Scientist: The target is the DUF7660 domain-containing protein from Paenibacillus mucilaginosus.

Target sequence: MNFPGNGQQVQSKEDFVRFLSELRINLSVHPAEWENRSLESYLEAMEAWLADSSADSSEPSWGTLAELLLAARIYE

Starting nanobody, numbered sequentially: EVQLVESGGGVVQPGGSLRLSCVASRINFSLAIMAWYRQTPGNQRDWLATINPKGRAKYADSVKGRFTVSRDNAKNTVYLQMNSLRPEDTALYYCRDLIYGYWGQGTLVTVSS

Structure prediction before any mutation:
Amino acid sequence: MNFPGNGQQVQSKEDFVRFLSELRINLSVHPAEWENRSLESYLEAMEAWLADSSADSSEPSWGTLAELLLAARIYE
Amino acid sequence: EVQLVESGGGVVQPGGSLRLSCVASRINFSLAIMAWYRQTPGNQRDWLATINPKGRAKYADSVKGRFTVSRDNAKNTVYLQMNSLRPEDTALYYCRDLIYGYWGQGTLVTVSS
């Protein structure tokens, strides 16, 4: 299952709730696709992803939050 | 929106080499995690290699030592250099963006004499 591209298709609270549901299902059904399966490694990946990002310092959006959660599955 | 376009496939003799390219558009390529897969008819797509934004690569055991993944962020391009090709390397080769899961359309590699 493909997630919404670039997180830009996640634009509302309702979109983000649906996204979280899909993310939970993805972990349950396809755990081998996740490099970061523990809470600690997932949080570490979120920190590293944000620190490595050269994107604008603009306010977070529902889309940028979705991108963070997707990247944290696999970022090292 | 997002497009991944593979190229460089073709017919090559055993022991030969090919270099595949995948040009990505409409993604933040400098932060992308890119991968190569291949598929033979009737089978699942097999993971071959992954390259992270900083150029660190991982390989499946079946291709380690023969295939090299690299990236050129200025050209939004990821490469797969395939050396010492064998008939069992015949497949449709795909690139993939691992963050969002998008697939390219594939490029065919045929290794036969």

All structures and effects of sequence changes here are computed predictions, not measurements.

What does K54R/R56K do in the binder's CDR2?

Colleague: It scores about level with the starting design, which remains the baseline. Arginine 54 keeps lysine's salt bridge to target D52 and adds some packing, while position 56 loses a marginal contact with target E76. Both replacements preserve the positive charge, which probably explains the tolerance.

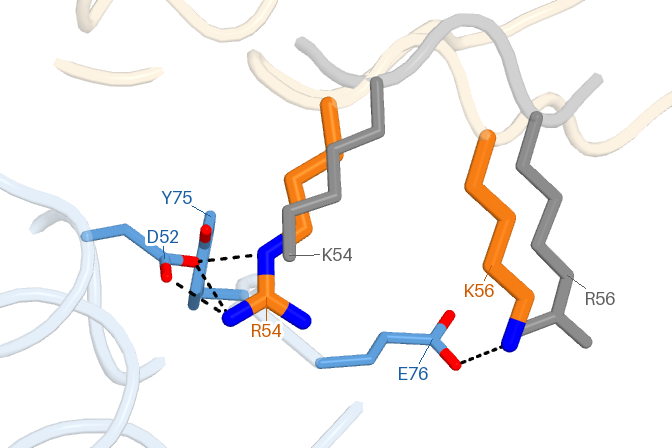
K54R/R56K near target D52, Y75 and E76, with old side chains gray, new ones orange and target residues blue. Throughout, dashed lines are the polar contacts of just the one model drawn; the description keeps to bonds found in a majority of the models.

Scientist: And I99L/Y102E, in CDR3?

Colleague: Computed binding holds steady, so neither is kept. Leucine 99 trades packing on target W49 for E67 and L70, retaining the A71 contact and the backbone hydrogen bond to R73. Either aliphatic shape seems to fit. Position 102 only grazes the target's N-terminus with either residue.

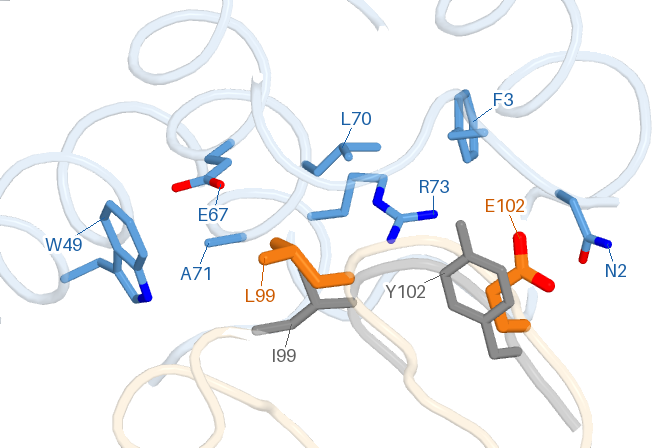
I99L/Y102E with target N2, F3, W49, E67, L70, A71 and R73.

Scientist: What about K54L/L98Y/I99A/Y102W?

Colleague: It scores below the baseline and is dropped. With no reliable placement of the binder, its new contacts are unknown. Leucine cannot form the salt bridge to target D52, alanine offers little to cover target W49 and A71, and tyrosine is bulkier than the leucine lying against target I74. Any of these might contribute.

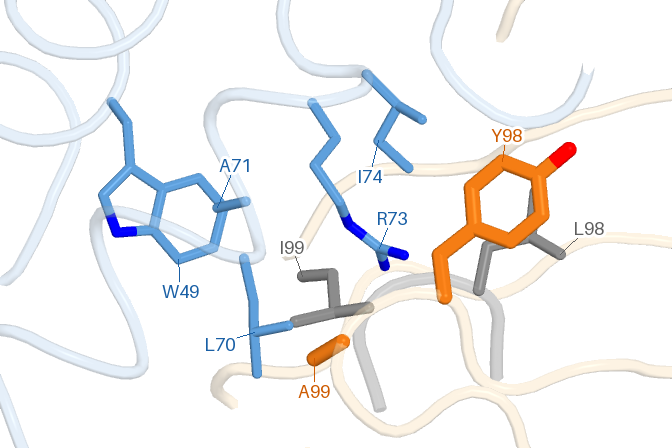
I99A and L98Y beside target W49, L70, A71, R73 and I74.

Scientist: How does K58T/Y102A fare?

Colleague: The predicted effect is neutral, and the baseline stays. Threonine 58 gives up salt bridges to target E35 and E76, and alanine 102 loses a faint touch on target N2. Those bridges appear dispensable, as exposed ion pairs often are when water competes for them.

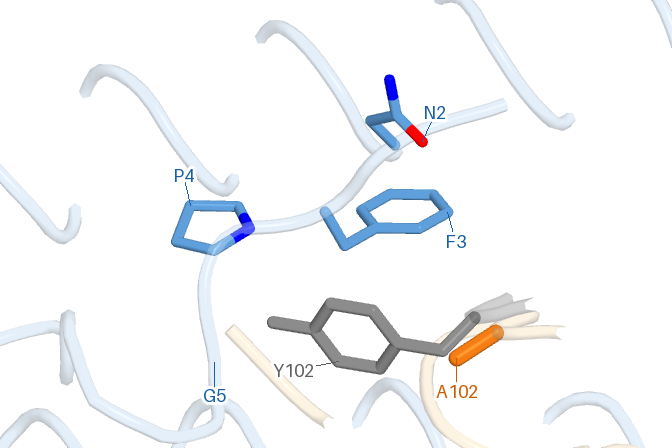
Y102A beside target N2, F3, P4 and G5.

Scientist: What happens with Y100Q/G101A?

Colleague: The modelled interface deteriorates, so both are discarded. Binder Y100 pairs its backbone with target F3, packs against N6, E67 and L70, and hydrogen-bonds to E67, whereas binder G101 just brushes target N2. Losing the ring is a plausible cause, but so is losing glycine's flexibility, and the candidate's placement is too uncertain to tell.

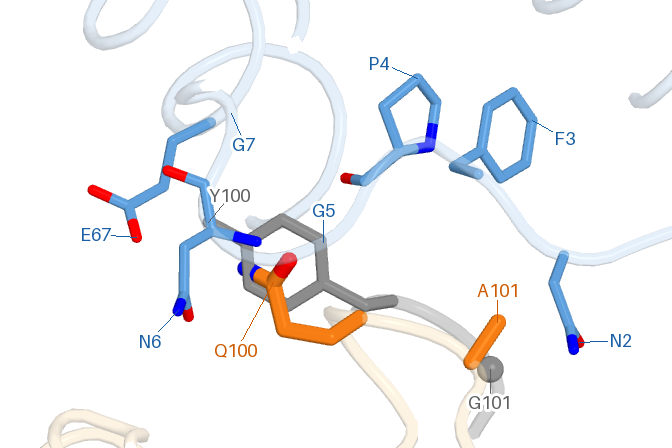
Y100Q/G101A laid onto the earlier pose, near target N2 to G7 and E67.

Scientist: What of S30R/N52F, in CDR1 and CDR2?

Colleague: Computed binding goes up sharply, making this the new baseline. Neither original residue holds a lasting contact. Now arginine 30 forms a salt bridge with target D56, and phenylalanine 52 packs on target Y75 and E76. A long cation suits an acidic loop, and a ring suits the aromatic C-terminus, though their shares of the gain cannot be separated.

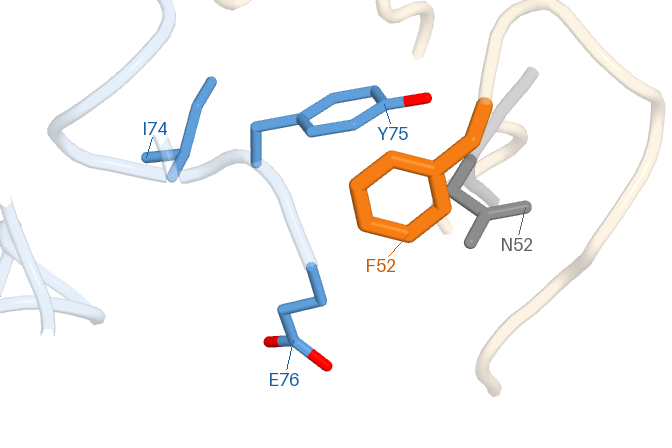
N52F with target I74, Y75 and E76.

Scientist: And L31N/K54R/G55D/A57T on top of that?

Colleague: It scores above the baseline, and all four carry forward. Asparagine 31 keeps leucine's packing on target W49 and S53, adding contact with S54 and a hydrogen bond to its backbone. An amide suits such a polar loop and may account for the gain, though it isn't tested alone. Position 54 loses its salt bridge to target D52, positions 55 and 57 make no stable contact, and binder Y102 loses hydrogen bonds to target N2 and N6.

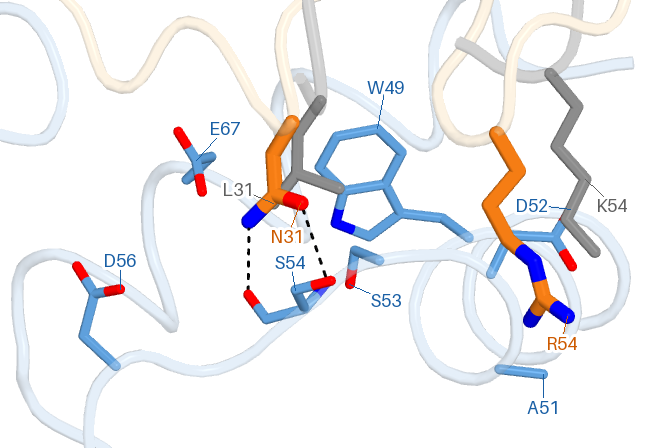
L31N and K54R amid target W49, A51 to S54, D56 and E67.

Scientist: What does F52M/Y100L give?

Colleague: The predicted effect is negative, and the baseline stands. Methionine 52 still rests on target Y75, as phenylalanine does. Leucine 100 keeps the backbone pairing with target F3 but packs on F3, P4 and G5, leaving L70 and the hydrogen bond to E67. That suggests tyrosine's reach and hydroxyl matter, although losing the ring at 52 could also cost something.

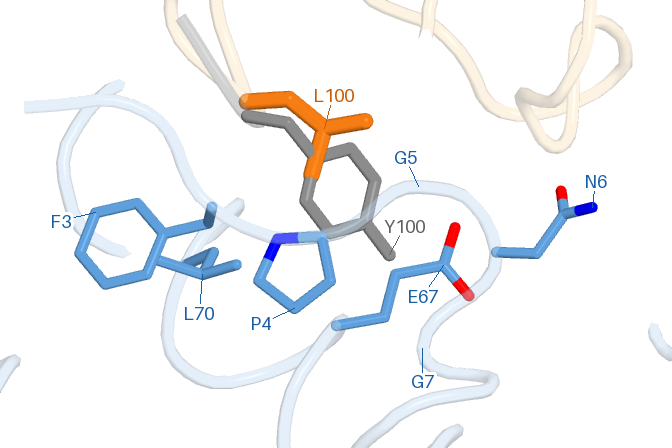
Y100L with target F3 to G7, E67 and L70.

Scientist: How about I33R/R54K?

Colleague: The modelled interface deteriorates severely, so it is rejected. The binder sits in a different pose. Arginine 33 retains contact with target I74 and Y75 and gains a salt bridge to E76, but loses W49, while lysine 54 loses arginine's slight contacts with target A51 and D52. Since earlier baselines carry K54, the likelier cause is a long, charged side chain on a hydrophobic patch.

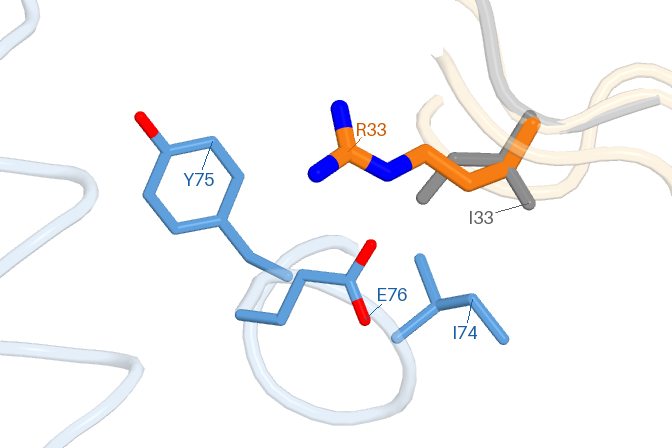
I33R near target I74, Y75 and E76, with the old binder laid onto the new pose.

Scientist: And R56K/L98M?

Colleague: This candidate scores much like the baseline and is set aside. Methionine 98 reproduces leucine's packing on target I74 and backbone hydrogen bond to R73, so another flexible hydrophobe seems acceptable. Lysine 56 turns a glancing contact into a hydrogen bond with target E76's backbone, and binder Y100 gains one to target N6's backbone, without evident benefit.

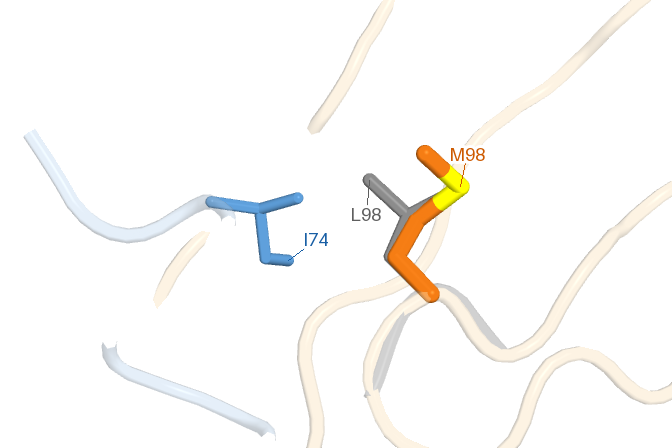
L98M against target I74.

Scientist: What about R26N/I33F, both in CDR1?

Colleague: Computed binding goes down steeply, and neither is retained. Asparagine 26 gains a backbone hydrogen bond to target Q8 where arginine has no regular partner. Phenylalanine 33 keeps target W49, I74 and Y75 and adds A71. These contacts don't explain the fall. The ring may be too bulky, or removing arginine may matter.

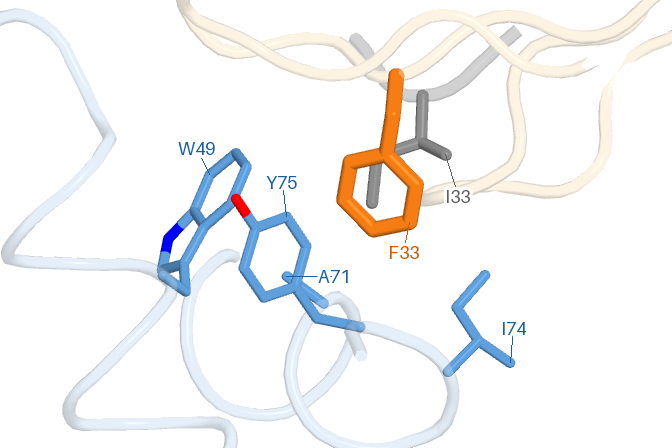
I33F among target W49, A71, I74 and Y75.

Scientist: How does R26T/N31I compare?

Colleague: It scores below the baseline, which stays. Threonine 26 merely skims target N6. Isoleucine 31 still packs on target W49 and S53, but cannot make asparagine's hydrogen bond to the S54 backbone. This fits a preference for the amide, with the caveat that binder R26 is again missing.

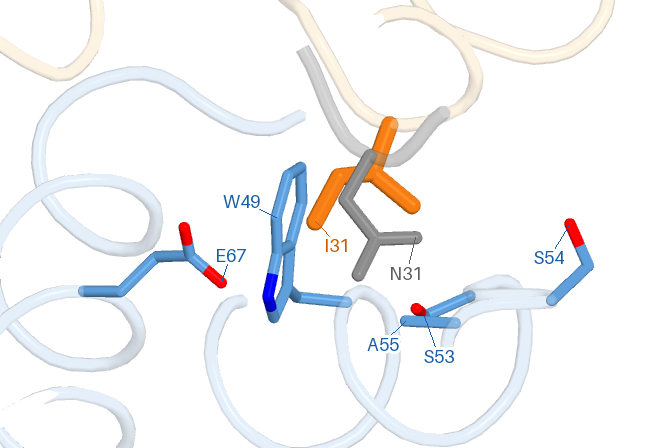
N31I with target W49, S53, S54, A55 and E67.

Scientist: And G101E/Y102L?

Colleague: The modelled interface is essentially no better or worse, so the baseline is unchanged. Glutamate 101 goes from glycine's light touch on target M1 and N2 to packing on F3 and a salt bridge with R73, but approaches the like-charged E33. Leucine 102 loses tyrosine's contacts with target N2 and F3. Binder R26 and I99 gain contacts with target E67, while binder L98 leaves target I74 and binder Y100 loses its backbone pairing. Gains and losses seem to cancel.

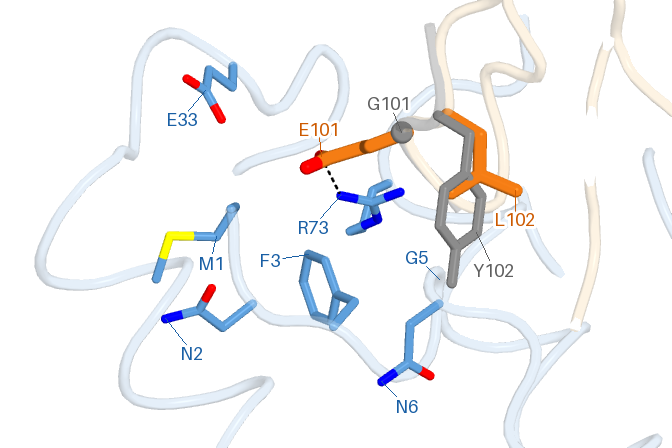
G101E/Y102L near target M1, N2, F3, E33 and R73.

Scientist: What comes of N31H/R54Y/K58H/G101S?

Colleague: The predicted effect is negative, and none carries forward. Histidine 31 keeps target W49 but exchanges S53 and S54 for a hydrogen bond to E67, and histidine 58 loosens the contact with target E76. Tyrosine 54 and serine 101 hydrogen-bond to the backbones of target D52 and M1, respectively, and binder R96 gains a salt bridge to target E33. These additions may not offset releasing the serine loop, though no replacement is isolated.

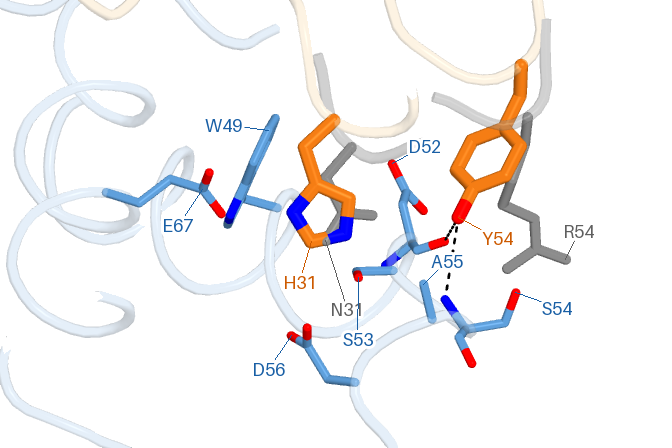
N31H and R54Y with target W49, D52 to D56 and E67.

Scientist: What about R30L/R56N?

Colleague: Computed binding goes down, so both arginines stay. In this baseline, binder R30 hydrogen-bonds to target S54, whereas leucine only packs there. Asparagine 56 loses weak contacts with target Y75 and E76. Removing two positive charges beside an acidic surface may also hurt.

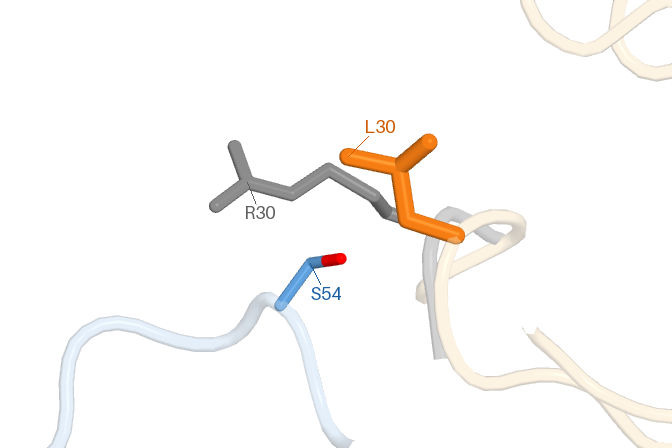
R30L beside target S54.

Scientist: And N28H/P53L?

Colleague: The modelled interface improves, and both join the baseline. Asparagine 28 hardly reaches target D56 and E67, but histidine packs on D56 and hydrogen-bonds to it. Proline 53 contacts only target W49, while the longer leucine also reaches D52, S53 and Y75. Binder R26 gains a salt bridge to target E67 too. Better polar pairing and fuller packing could both contribute.

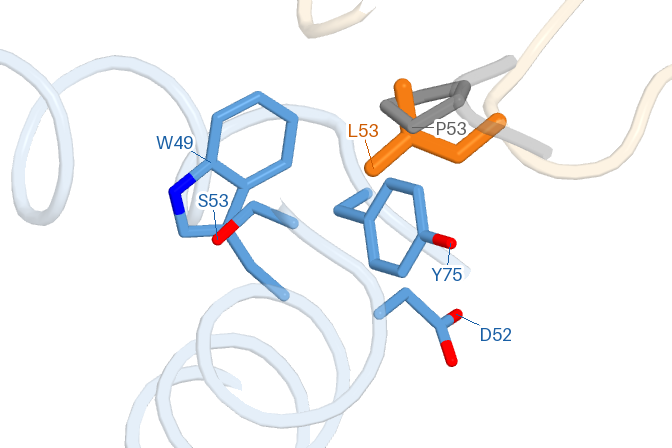
P53L among target W49, D52, S53 and Y75.

Scientist: Which design is best overall?

Colleague: That one, carrying N28H/S30R/L31N/N52F/P53L/K54R/G55D/A57T. It scores far above the start, with a confidently predicted interface.

Final sequence: EVQLVESGGGVVQPGGSLRLSCVASRIHFRNAIMAWYRQTPGNQRDWLATIFLRDRTKYADSVKGRFTVSRDNAKNTVYLQMNSLRPEDTALYYCRDLIYGYWGQGTLVTVSS

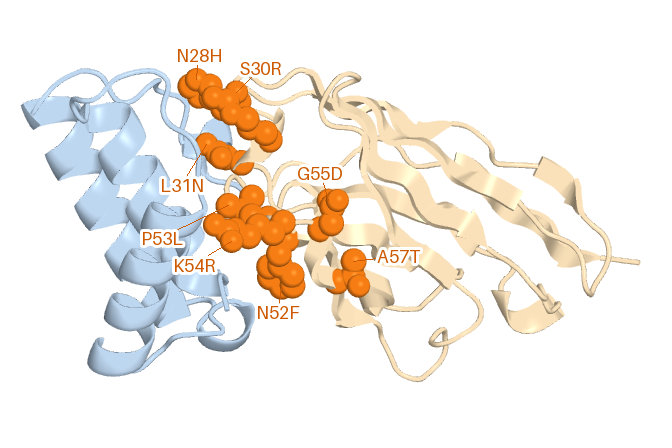
The final complex, with the target pale blue, the binder pale orange and side chains that differ from the start as orange spheres.

Scientist: What does this target want from a binder?

Colleague: The predictions favor hydrophobic cover over target W49, L70, A71, I74 and Y75. On the binder, that means compact isoleucine at 33, phenylalanine at 52, leucine at 53, and medium-sized hydrophobes at 98 and 99, whose backbones bond to target R73. Tyrosine at 100 links target F3, E67 and L70.

Around the target's loop from S53 to D56, they favor hydrogen-bond donors and positive charge: binder H28, R30 and N31. Binder R26 and R54 meet target E67 and D52, though those salt bridges come and go. Binder positions 58 and 102 look permissive.

The predictions argue against arginine or phenylalanine at 33, giving up tyrosine at 100, and hydrophobic residues at 30 or 31. Because every candidate combines replacements, these preferences are inferences, and extra contacts alone do not assure better predicted binding.